# A nanobody against UPF0235 protein AMJ83_07350

The nanobody covers a strand, a neighbouring helix and the adjoining loops of UPF0235 protein AMJ83_07350, from Bacteria division WOR-3. This surface mixes charged side chains with hydrophobic ones.

Target sequence: MYLRIRVVPRSKQTEIKELAHNHLRVRVLSPPTDNRANKELVAILARYYNKPESSISIKKGLKSRDKLVEIQD

Starting nanobody: QVQLVETGGGLVQAGGSLRLSCAASGRDPKILIMAWFRQAPGTEREFVALITVHGRTDYADSVKGRFVISRDNDKNMAYLQMNSLKSEDTAIYYCGASALFSPRGVRTVEMYKYWGQGTQVTVSS

Predicted structure:
């Protein structure tokens, strides 16, 4: 399953909103520095989809707020 | 927008069971979490149970093991099966819904933008 993710960094709380089918806005606490925001994204997606973090990978946009994410079944 | 209607409340003897239903109408915005809260006279509205669109559940300690939340995504319905009811379960039960998922806030009233009118549950001894 592929997701289009728009990341909003430096938010007061982590948060998911569905913008459209498999297209999410995700707020994260961390600044836009690479690794911490991406780790927070994987963690909240795992909780939201009830999937292990190991099944979630960022395929494109590691350094962009617009990301393509894969969740393996 | 989204409207919520609770049904299934009523009078039941202690030790009995009730099943509450919450119907969500409207498709915009998409609802990501449905939850039950309850309020007895003179108290604040308290969290009971929640279920996400992907089936993740959480329960208040006071109802864990007695209440079961479920949902039907095709019908936009959430259900609360209440077993082994006690007099302290007497309250108005409210269905709440949110188009946002925020792990830290899921048990708070403030996270839920949409509410039903409530259904009375009365447990007699």
């Amino acid at each position: 399953m592929y997701l289009r993710i728009r990341v909003v960094p430096r938010s007061k709380q982590t948060e998911i909103k569905e913008l459209a089918h498999n297209h999410l806005r995700v707020r994260v606490l961390s600044p836009p520095t690479d690794n911490r925001a991406n780790k927070e994204l994987v963690a909240i997606l795992a909780r939201y989809y009830n999937k292990p973090e190991s099944s979630i990978s960022i395929k494109k946009g590691l350094k962009s707020r617009d990301k393509l994410v894969e969740i393996q079944d | 927008q989204v409207q919520l209607v609770e049904t299934g409340g009523g009078l039941v003897q202690a030790g009995g069971s009730l099943r509450l239903s919450c119907a969500a109408s409207g498709r915009d915005p998409k609802i990501l979490i449905m939850a039950w809260f309850r309020q007895a006279p003179g108290t604040e509205r308290e969290f009971v149970a929640l279920i996400t669109v992907h089936g993740r559940t959480d329960y208040a300690d006071s109802v864990k093991g007695r209440f079961v939340i479920s949902r039907d995504n095709d019908k936009n319905m959430a259900y609360l099966q209440m077993n082994s009811l006690k007099s302290e379960d007497t309250a108005i039960y409210y269905c709440g819904a949110s188009a946002l998922f925020s792990p830290r806030g899921v048990r708070t009233v403030e996270m839920y933008k949409y509410w039903g009118q409530g259904t009375q549950v009365t447990v007699s001894s």

On the target, the strand includes Glu15, Ile16, Lys17 and Glu18, with Gln13 and Thr14 just before it. The helix supplies Ile44, Arg47, Tyr48 and Tyr49, followed by Asn50. Numbering is sequential along each chain rather than by an antibody scheme.

Every structure here is predicted, and every binding outcome is inferred from those predictions, not measured. Each round makes swaps in the nanobody and is compared with the current lead, initially the starting sequence.

## CDR2 and CDR3 along the helix and strand

Round 1 makes His54Trp, Arg56Lys and Leu100Glu, and ranks far lower. The variant has no reliable docked structure. His54 normally rests on the target's Tyr48 and Tyr49, and Leu100 on its Glu15 and Lys17, so a bulkier ring or a new acid near Glu15 may be unwelcome.

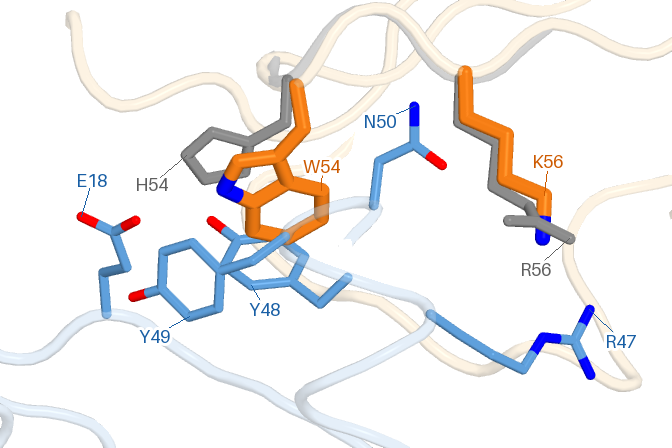
His54Trp and Arg56Lys overlaid on the earlier pose near target Arg47, Tyr48 and Tyr49, with old side chains gray, new ones orange and target residues blue. Only one of the repeated predictions is pictured each time, with dashes for its possible hydrogen bonds; the description keeps to bonds found in a majority of the models.

With Leu100Ile and Phe101Tyr in round 2, predicted affinity holds about level. Ile100 keeps target Glu15 but loses Lys17. Tyr101 retains the backbone hydrogen bond to target Ile16 and the packing on Ile16 and Tyr48, while giving up Ile44 and Arg47. Neither swap is kept.

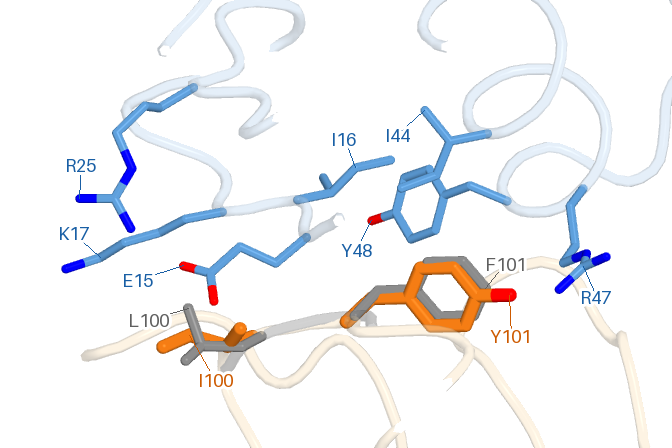
Phe101Tyr and Leu100Ile among target Glu15, Ile16, Lys17 and Tyr48.

Round 3 combines Val53Asn, His54Leu, Arg56Tyr and Phe101Arg, and is expected to hurt badly. The nanobody docks differently, with none of these positions steadily engaged. Val53, His54 and Phe101 all lay against target Tyr48, so losing that cover plausibly undoes the pose.

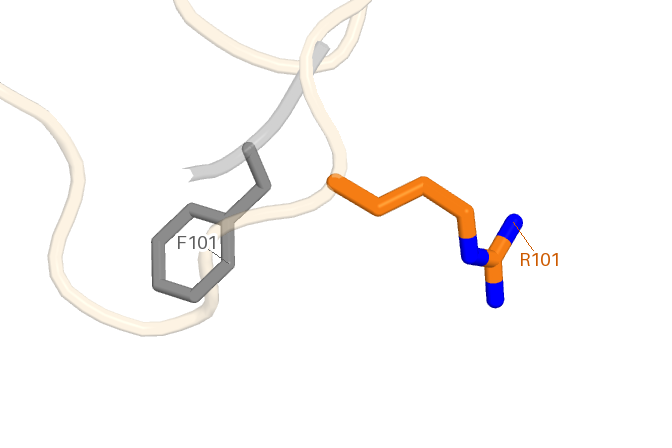
Phe101Arg, with the old binder laid onto the new pose and no target residue near enough to draw.

Arg56Val and Gly105Arg, in round 4, rank higher. Arg56 held a positive charge near the target's Arg47; valine removes that likely repulsion and packs on Asn50. Arg105 reaches target Gln13 with a hydrogen bond and packing, where glycine had no lasting contact. Either could explain the gain, and both enter the current lead.

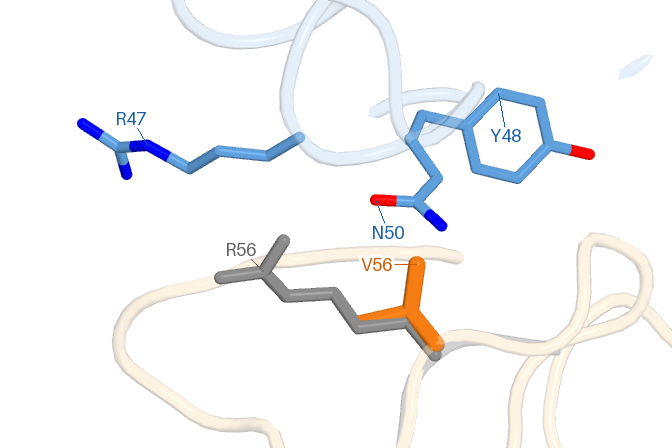
Arg56Val beside target Arg47, Tyr48 and Asn50.

## The ends of the strand and the Tyr48 patch

Predicted affinity falls in round 5, with Lys30Arg, Ser102Ile and Arg105Phe. In CDR1, Arg30 touches target Glu18 without the lysine's salt bridge. Ile102 trades a hydrogen bond to the target's Thr14 backbone for packing on Gln13 and Glu15, and Phe105 leaves Gln13. The combined polar losses may be the cost.

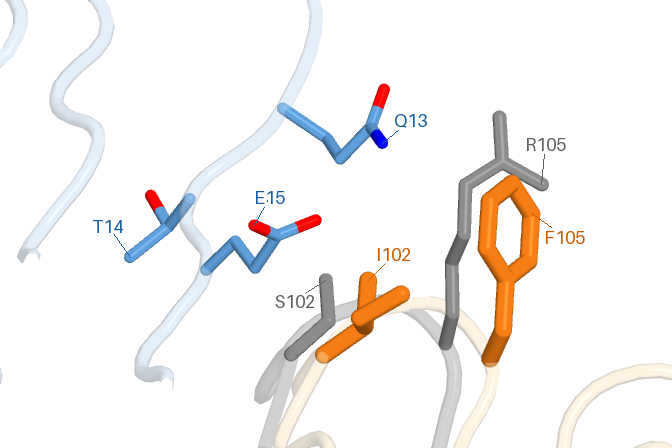
Ser102Ile and Arg105Phe near target Gln13, Thr14 and Glu15.

Round 6 brings Thr52Val, Val53Leu, His54Leu and Ser102Pro, and ranks much lower. No dependable pose emerges. The CDR2 swaps reshape the surface facing target Tyr48, while proline removes the hydroxyl at 102 and constrains CDR3. These effects cannot be separated.

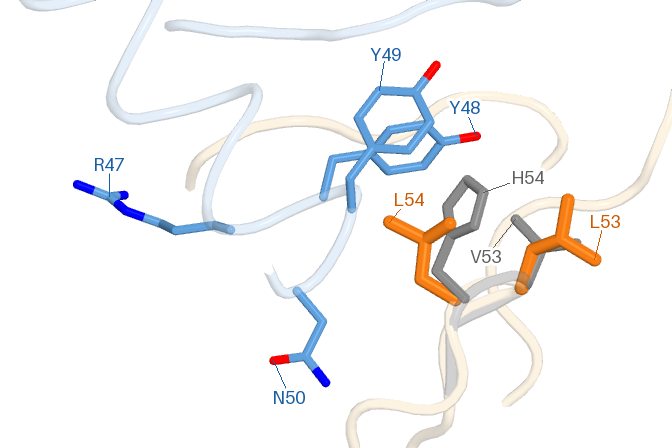
His54Leu and Val53Leu overlaid on the earlier pose near target Tyr48 and Tyr49.

The round 7 set, Val53Leu, Val56Thr, Ala99Ile and Arg105Phe, is expected to hurt. Leu53 only grazes target Tyr48, where valine packed, and Ile99 stays as peripheral as alanine. Thr56 exchanges target Asn50 for a hydrogen bond to the Arg47 backbone. Phe105 lies on target Gln13 but cannot hydrogen-bond as arginine did, a loss shared with round 5.

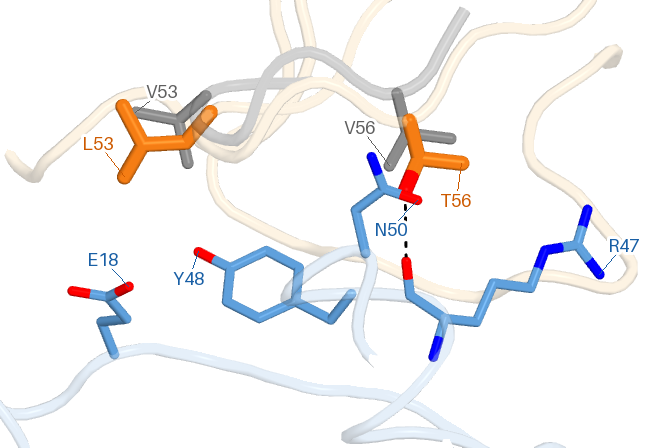
Val56Thr and Val53Leu near target Glu18, Arg47, Tyr48 and Asn50.

Round 8 shortens two CDR1 side chains, Lys30Thr and Leu32Gly, and predicted affinity falls steeply. Thr30 cannot form the salt bridge to target Glu18, and glycine loses the leucine's packing on Ile16 and Tyr48. New hydrogen bonds from the nanobody's His54 and Ala99 to Glu18 apparently fail to compensate.

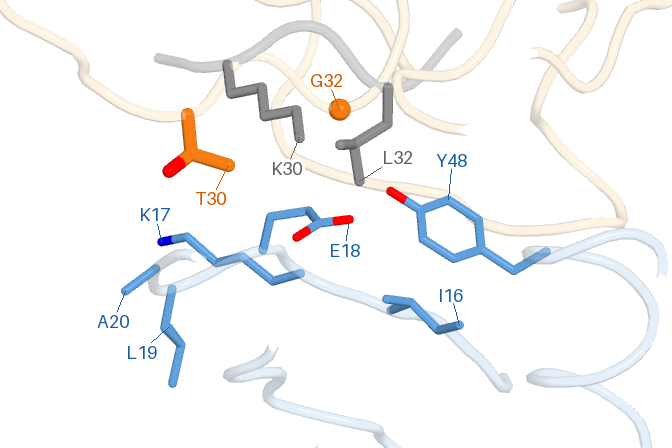
Lys30Thr and Leu32Gly near target Ile16, Glu18 and Tyr48.

Ala99Ser, Leu100Thr and Phe101Asn make up round 9, which ranks far lower. The pose changes and this stretch of CDR3 comes away from the target. Small polar side chains probably cannot replace the hydrophobic surface that lay across the strand and helix.

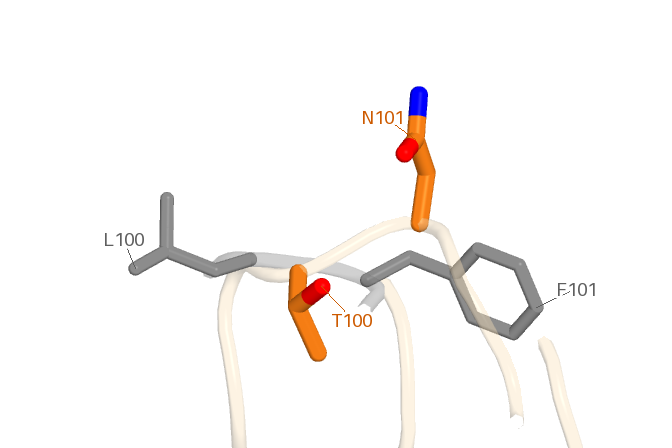
Phe101Asn and Leu100Thr, with the old binder laid onto the new pose and no target residue in drawing range.

## Around target Glu18 and Ile16

In round 10, Lys30Arg, Thr52Ala and Val53Lys raise predicted affinity. Arg30 keeps the salt bridge to target Glu18 this time and also packs on Ala20. Lys53 leaves target Tyr48 to form its own salt bridge with Glu18, while Ala52 gives up only a faint contact. Added positive charge around the acid is a plausible cause, and all three swaps join the current lead.

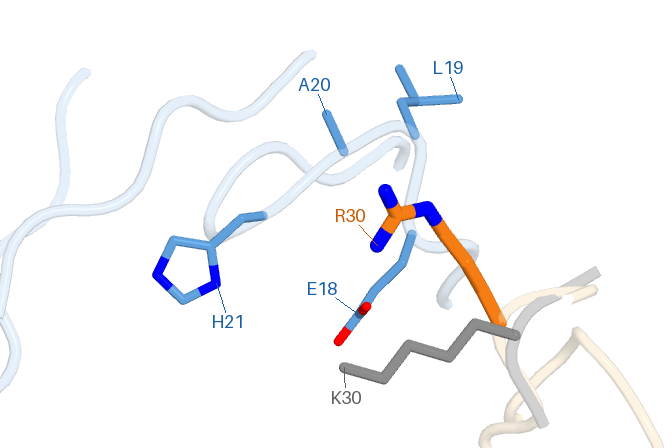
Lys30Arg beside target Glu18, Leu19, Ala20 and His21.

Round 11 tries Arg30Ile, Lys53Ser and His54Leu, and is expected to hurt severely. The model cannot place the nanobody with confidence. The swaps remove the charged partners of target Glu18 along with the ring that rested on Tyr48 and Tyr49.

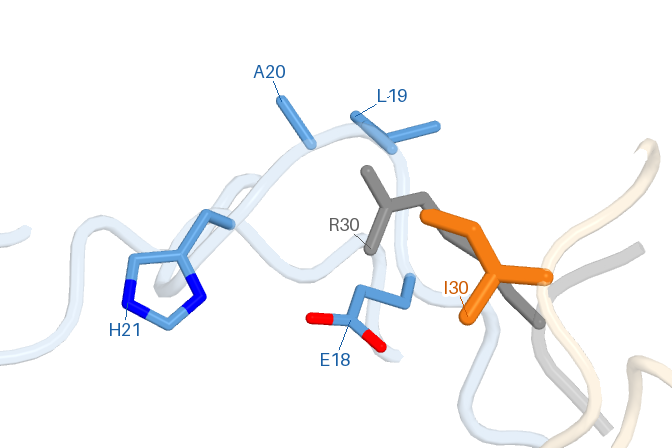
Arg30Ile near target Glu18 and Ala20.

With Ala99Met and Phe101Tyr, round 12 ranks much lower. Met99 still only brushes target Ile16 and Lys17, and Tyr101 loses Ile44. Elsewhere, the nanobody's Arg30 slips off Ala20 and its Leu32 off Tyr48. Tyrosine was tolerated in round 2, so methionine or the changed background may matter, but the contacts leave the size of the drop unexplained.

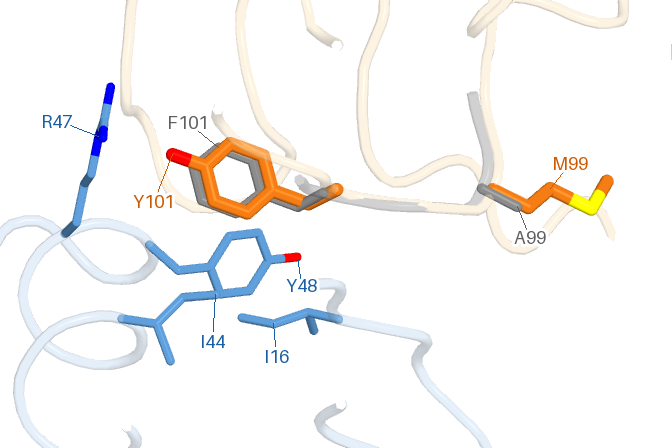
Phe101Tyr and Ala99Met near target Ile16, Ile44, Arg47 and Tyr48.

Round 13 pairs Arg30Pro with Leu100Tyr, and predicted affinity falls. Tyr100 covers target Glu15 and Lys17 much as leucine did, though Phe101 next door loses Ile44. Pro30 abandons target Glu18 and Ala20, making the lost salt bridge the likelier cause.

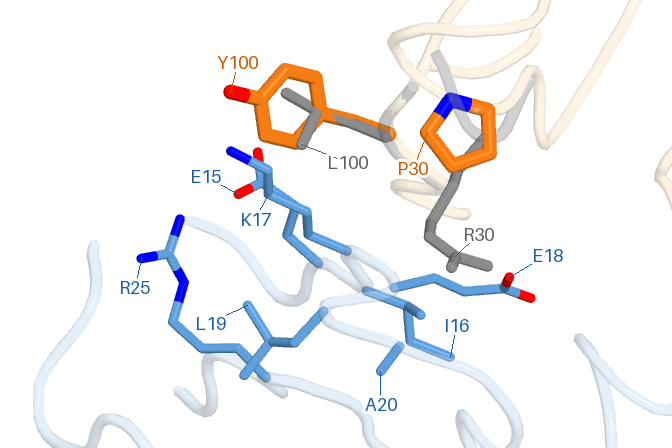
Leu100Tyr and Arg30Pro along the target strand from Glu15 to Ala20.

Arg30Lys, Leu32Tyr, Val56Tyr and Phe101Gln rank far lower in round 14. No trustworthy complex is predicted. Leu32 and Phe101 both packed on target Ile16 and Tyr48, so enlarging one and making the other polar may spoil their shared fit.

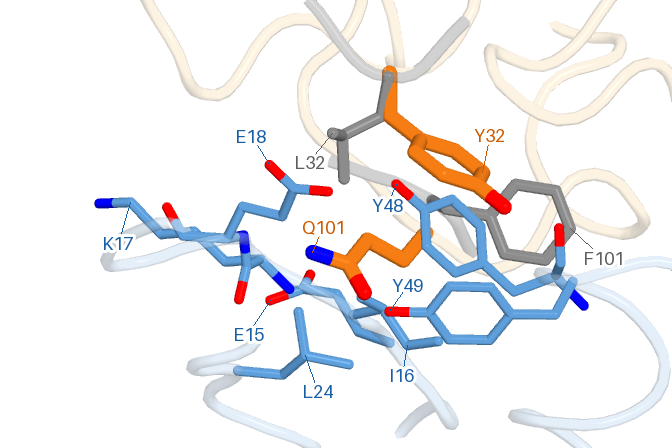
Phe101Gln and Leu32Tyr overlaid on the earlier pose near target Ile16, Glu18 and Tyr48.

Round 15 makes two conservative swaps, Lys53Arg and Leu100Ile, which are expected to hurt a great deal. Arg53 merely skims target Glu18, without a salt bridge, and Ile100 again loses Lys17. Since Ile100 was part of a neutral result in round 2, suspicion falls on the arginine: charge alone may not suffice without the right geometry.

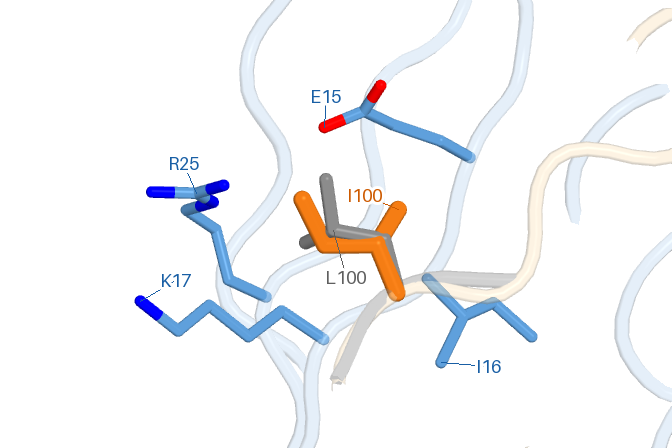
Leu100Ile beside target Glu15, Ile16, Lys17 and Arg25.

## CDR3 between target Thr14 and the helix

Round 16 introduces Ala99Thr, Phe101Trp, Val106Leu and Thr108Arg, and ranks higher. Trp101 preserves the backbone bond to target Ile16 and the packing on Ile16 and Tyr48, and trades Ile44 for Arg47. The nanobody's Pro103 gains target Thr14, while its Leu32 loses Glu18 and Tyr48. Thr99 remains marginal, and Leu106 and Arg108 make no stable contact. The broader ring is a plausible but unisolated cause, and all four swaps pass into the current lead.

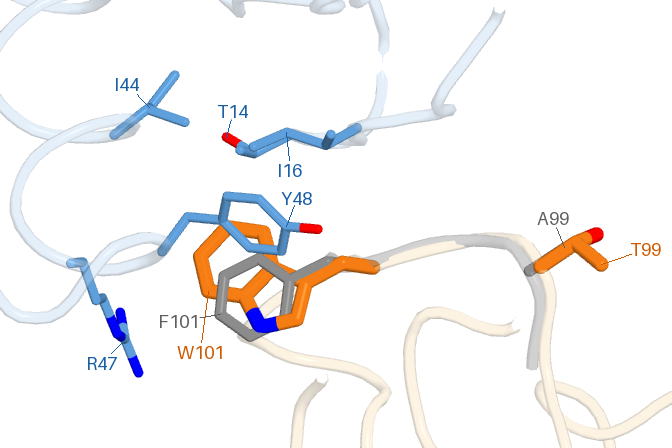
Phe101Trp and Ala99Thr near target Thr14, Ile16, Arg47 and Tyr48.

Ser102Ile and Arg104Ser leave the ranking essentially unchanged in round 17. Ile102 again replaces the bond to target Thr14 with packing on Gln13 and Glu15, and Ser104 hardly reaches Gln13. The nanobody's Arg105 regains a hydrogen bond to Gln13, perhaps offsetting the loss. The current lead stays.

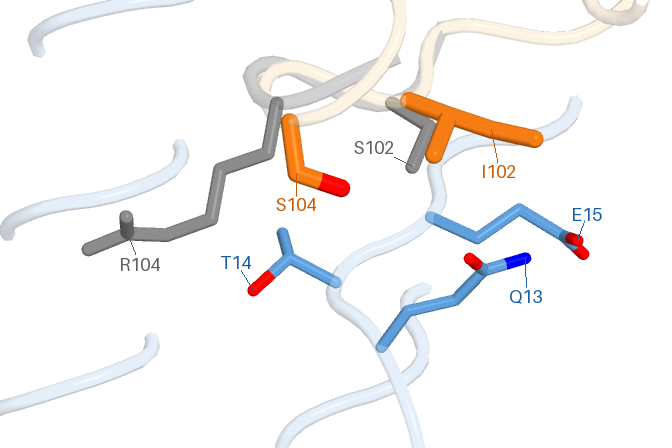
Ser102Ile and Arg104Ser beside target Gln13, Thr14 and Glu15.

Round 18 uses Pro29Val, Asp58Ser and Ser102Ile, with little change in predicted affinity. Positions 29 and 58 have no steady hold on the target before or after, and Ile102 makes the same trade. The serine's hydrogen bond therefore looks replaceable here, though these swaps are not kept.

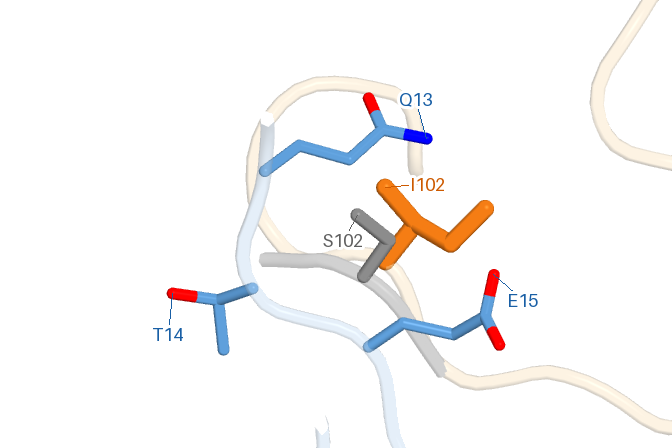
Ser102Ile next to target Gln13, Thr14 and Glu15.

In round 19, Arg30Lys, Val56Arg, Trp101Phe and Pro103Ala send predicted affinity sharply down. Lys30 moves from target Glu18 to Leu19, and Arg56 restores the like charge near Arg47. Phe101 regains target Ile44, but Ala103 loosens from Thr14 and Ser102 loses its bond there. Poorer charge matching probably contributes.

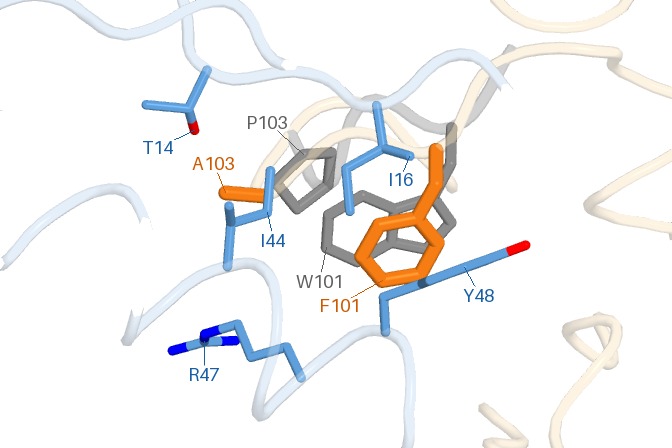
Trp101Phe and Pro103Ala near target Thr14, Ile16, Ile44, Arg47 and Tyr48.

## What the target surface favors

The best design is the round 16 lead, which ranks far higher than the start and has a confidently predicted interface. It carries Lys30Arg, Thr52Ala, Val53Lys, Arg56Val, Ala99Thr, Phe101Trp, Gly105Arg, Val106Leu and Thr108Arg.

Final nanobody: QVQLVETGGGLVQAGGSLRLSCAASGRDPRILIMAWFRQAPGTEREFVALIAKHGVTDYADSVKGRFVISRDNDKNMAYLQMNSLKSEDTAIYYCGASTLWSPRRLRRVEMYKYWGQGTQVTVSS

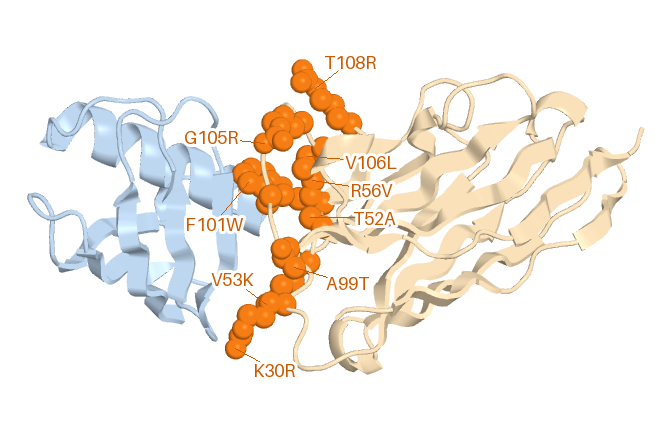
The final complex, with the target pale blue, the nanobody pale orange and side chains that differ from the start as orange spheres.

The predictions favor an aromatic residue at nanobody position 101, tryptophan in the best design, lying on target Ile16 and Tyr48 while its backbone pairs with Ile16. Leu32 and Leu100 add hydrophobic cover along the strand. His54 belongs on target Tyr48 and Tyr49: every variant replacing it ranks far lower, though always alongside other swaps.

Around this core, they favor Arg30 and Lys53 salt-bridged to target Glu18, a small uncharged Val56 by Asn50, and Arg105 reaching Gln13. Nanobody positions 29, 58, 102 and 104 appear more forgiving.

The predictions argue against uncharged residues at 30, arginine at 53, glycine at 32, non-aromatic polar residues at 101, and positive charge at 56 beside the target's Arg47.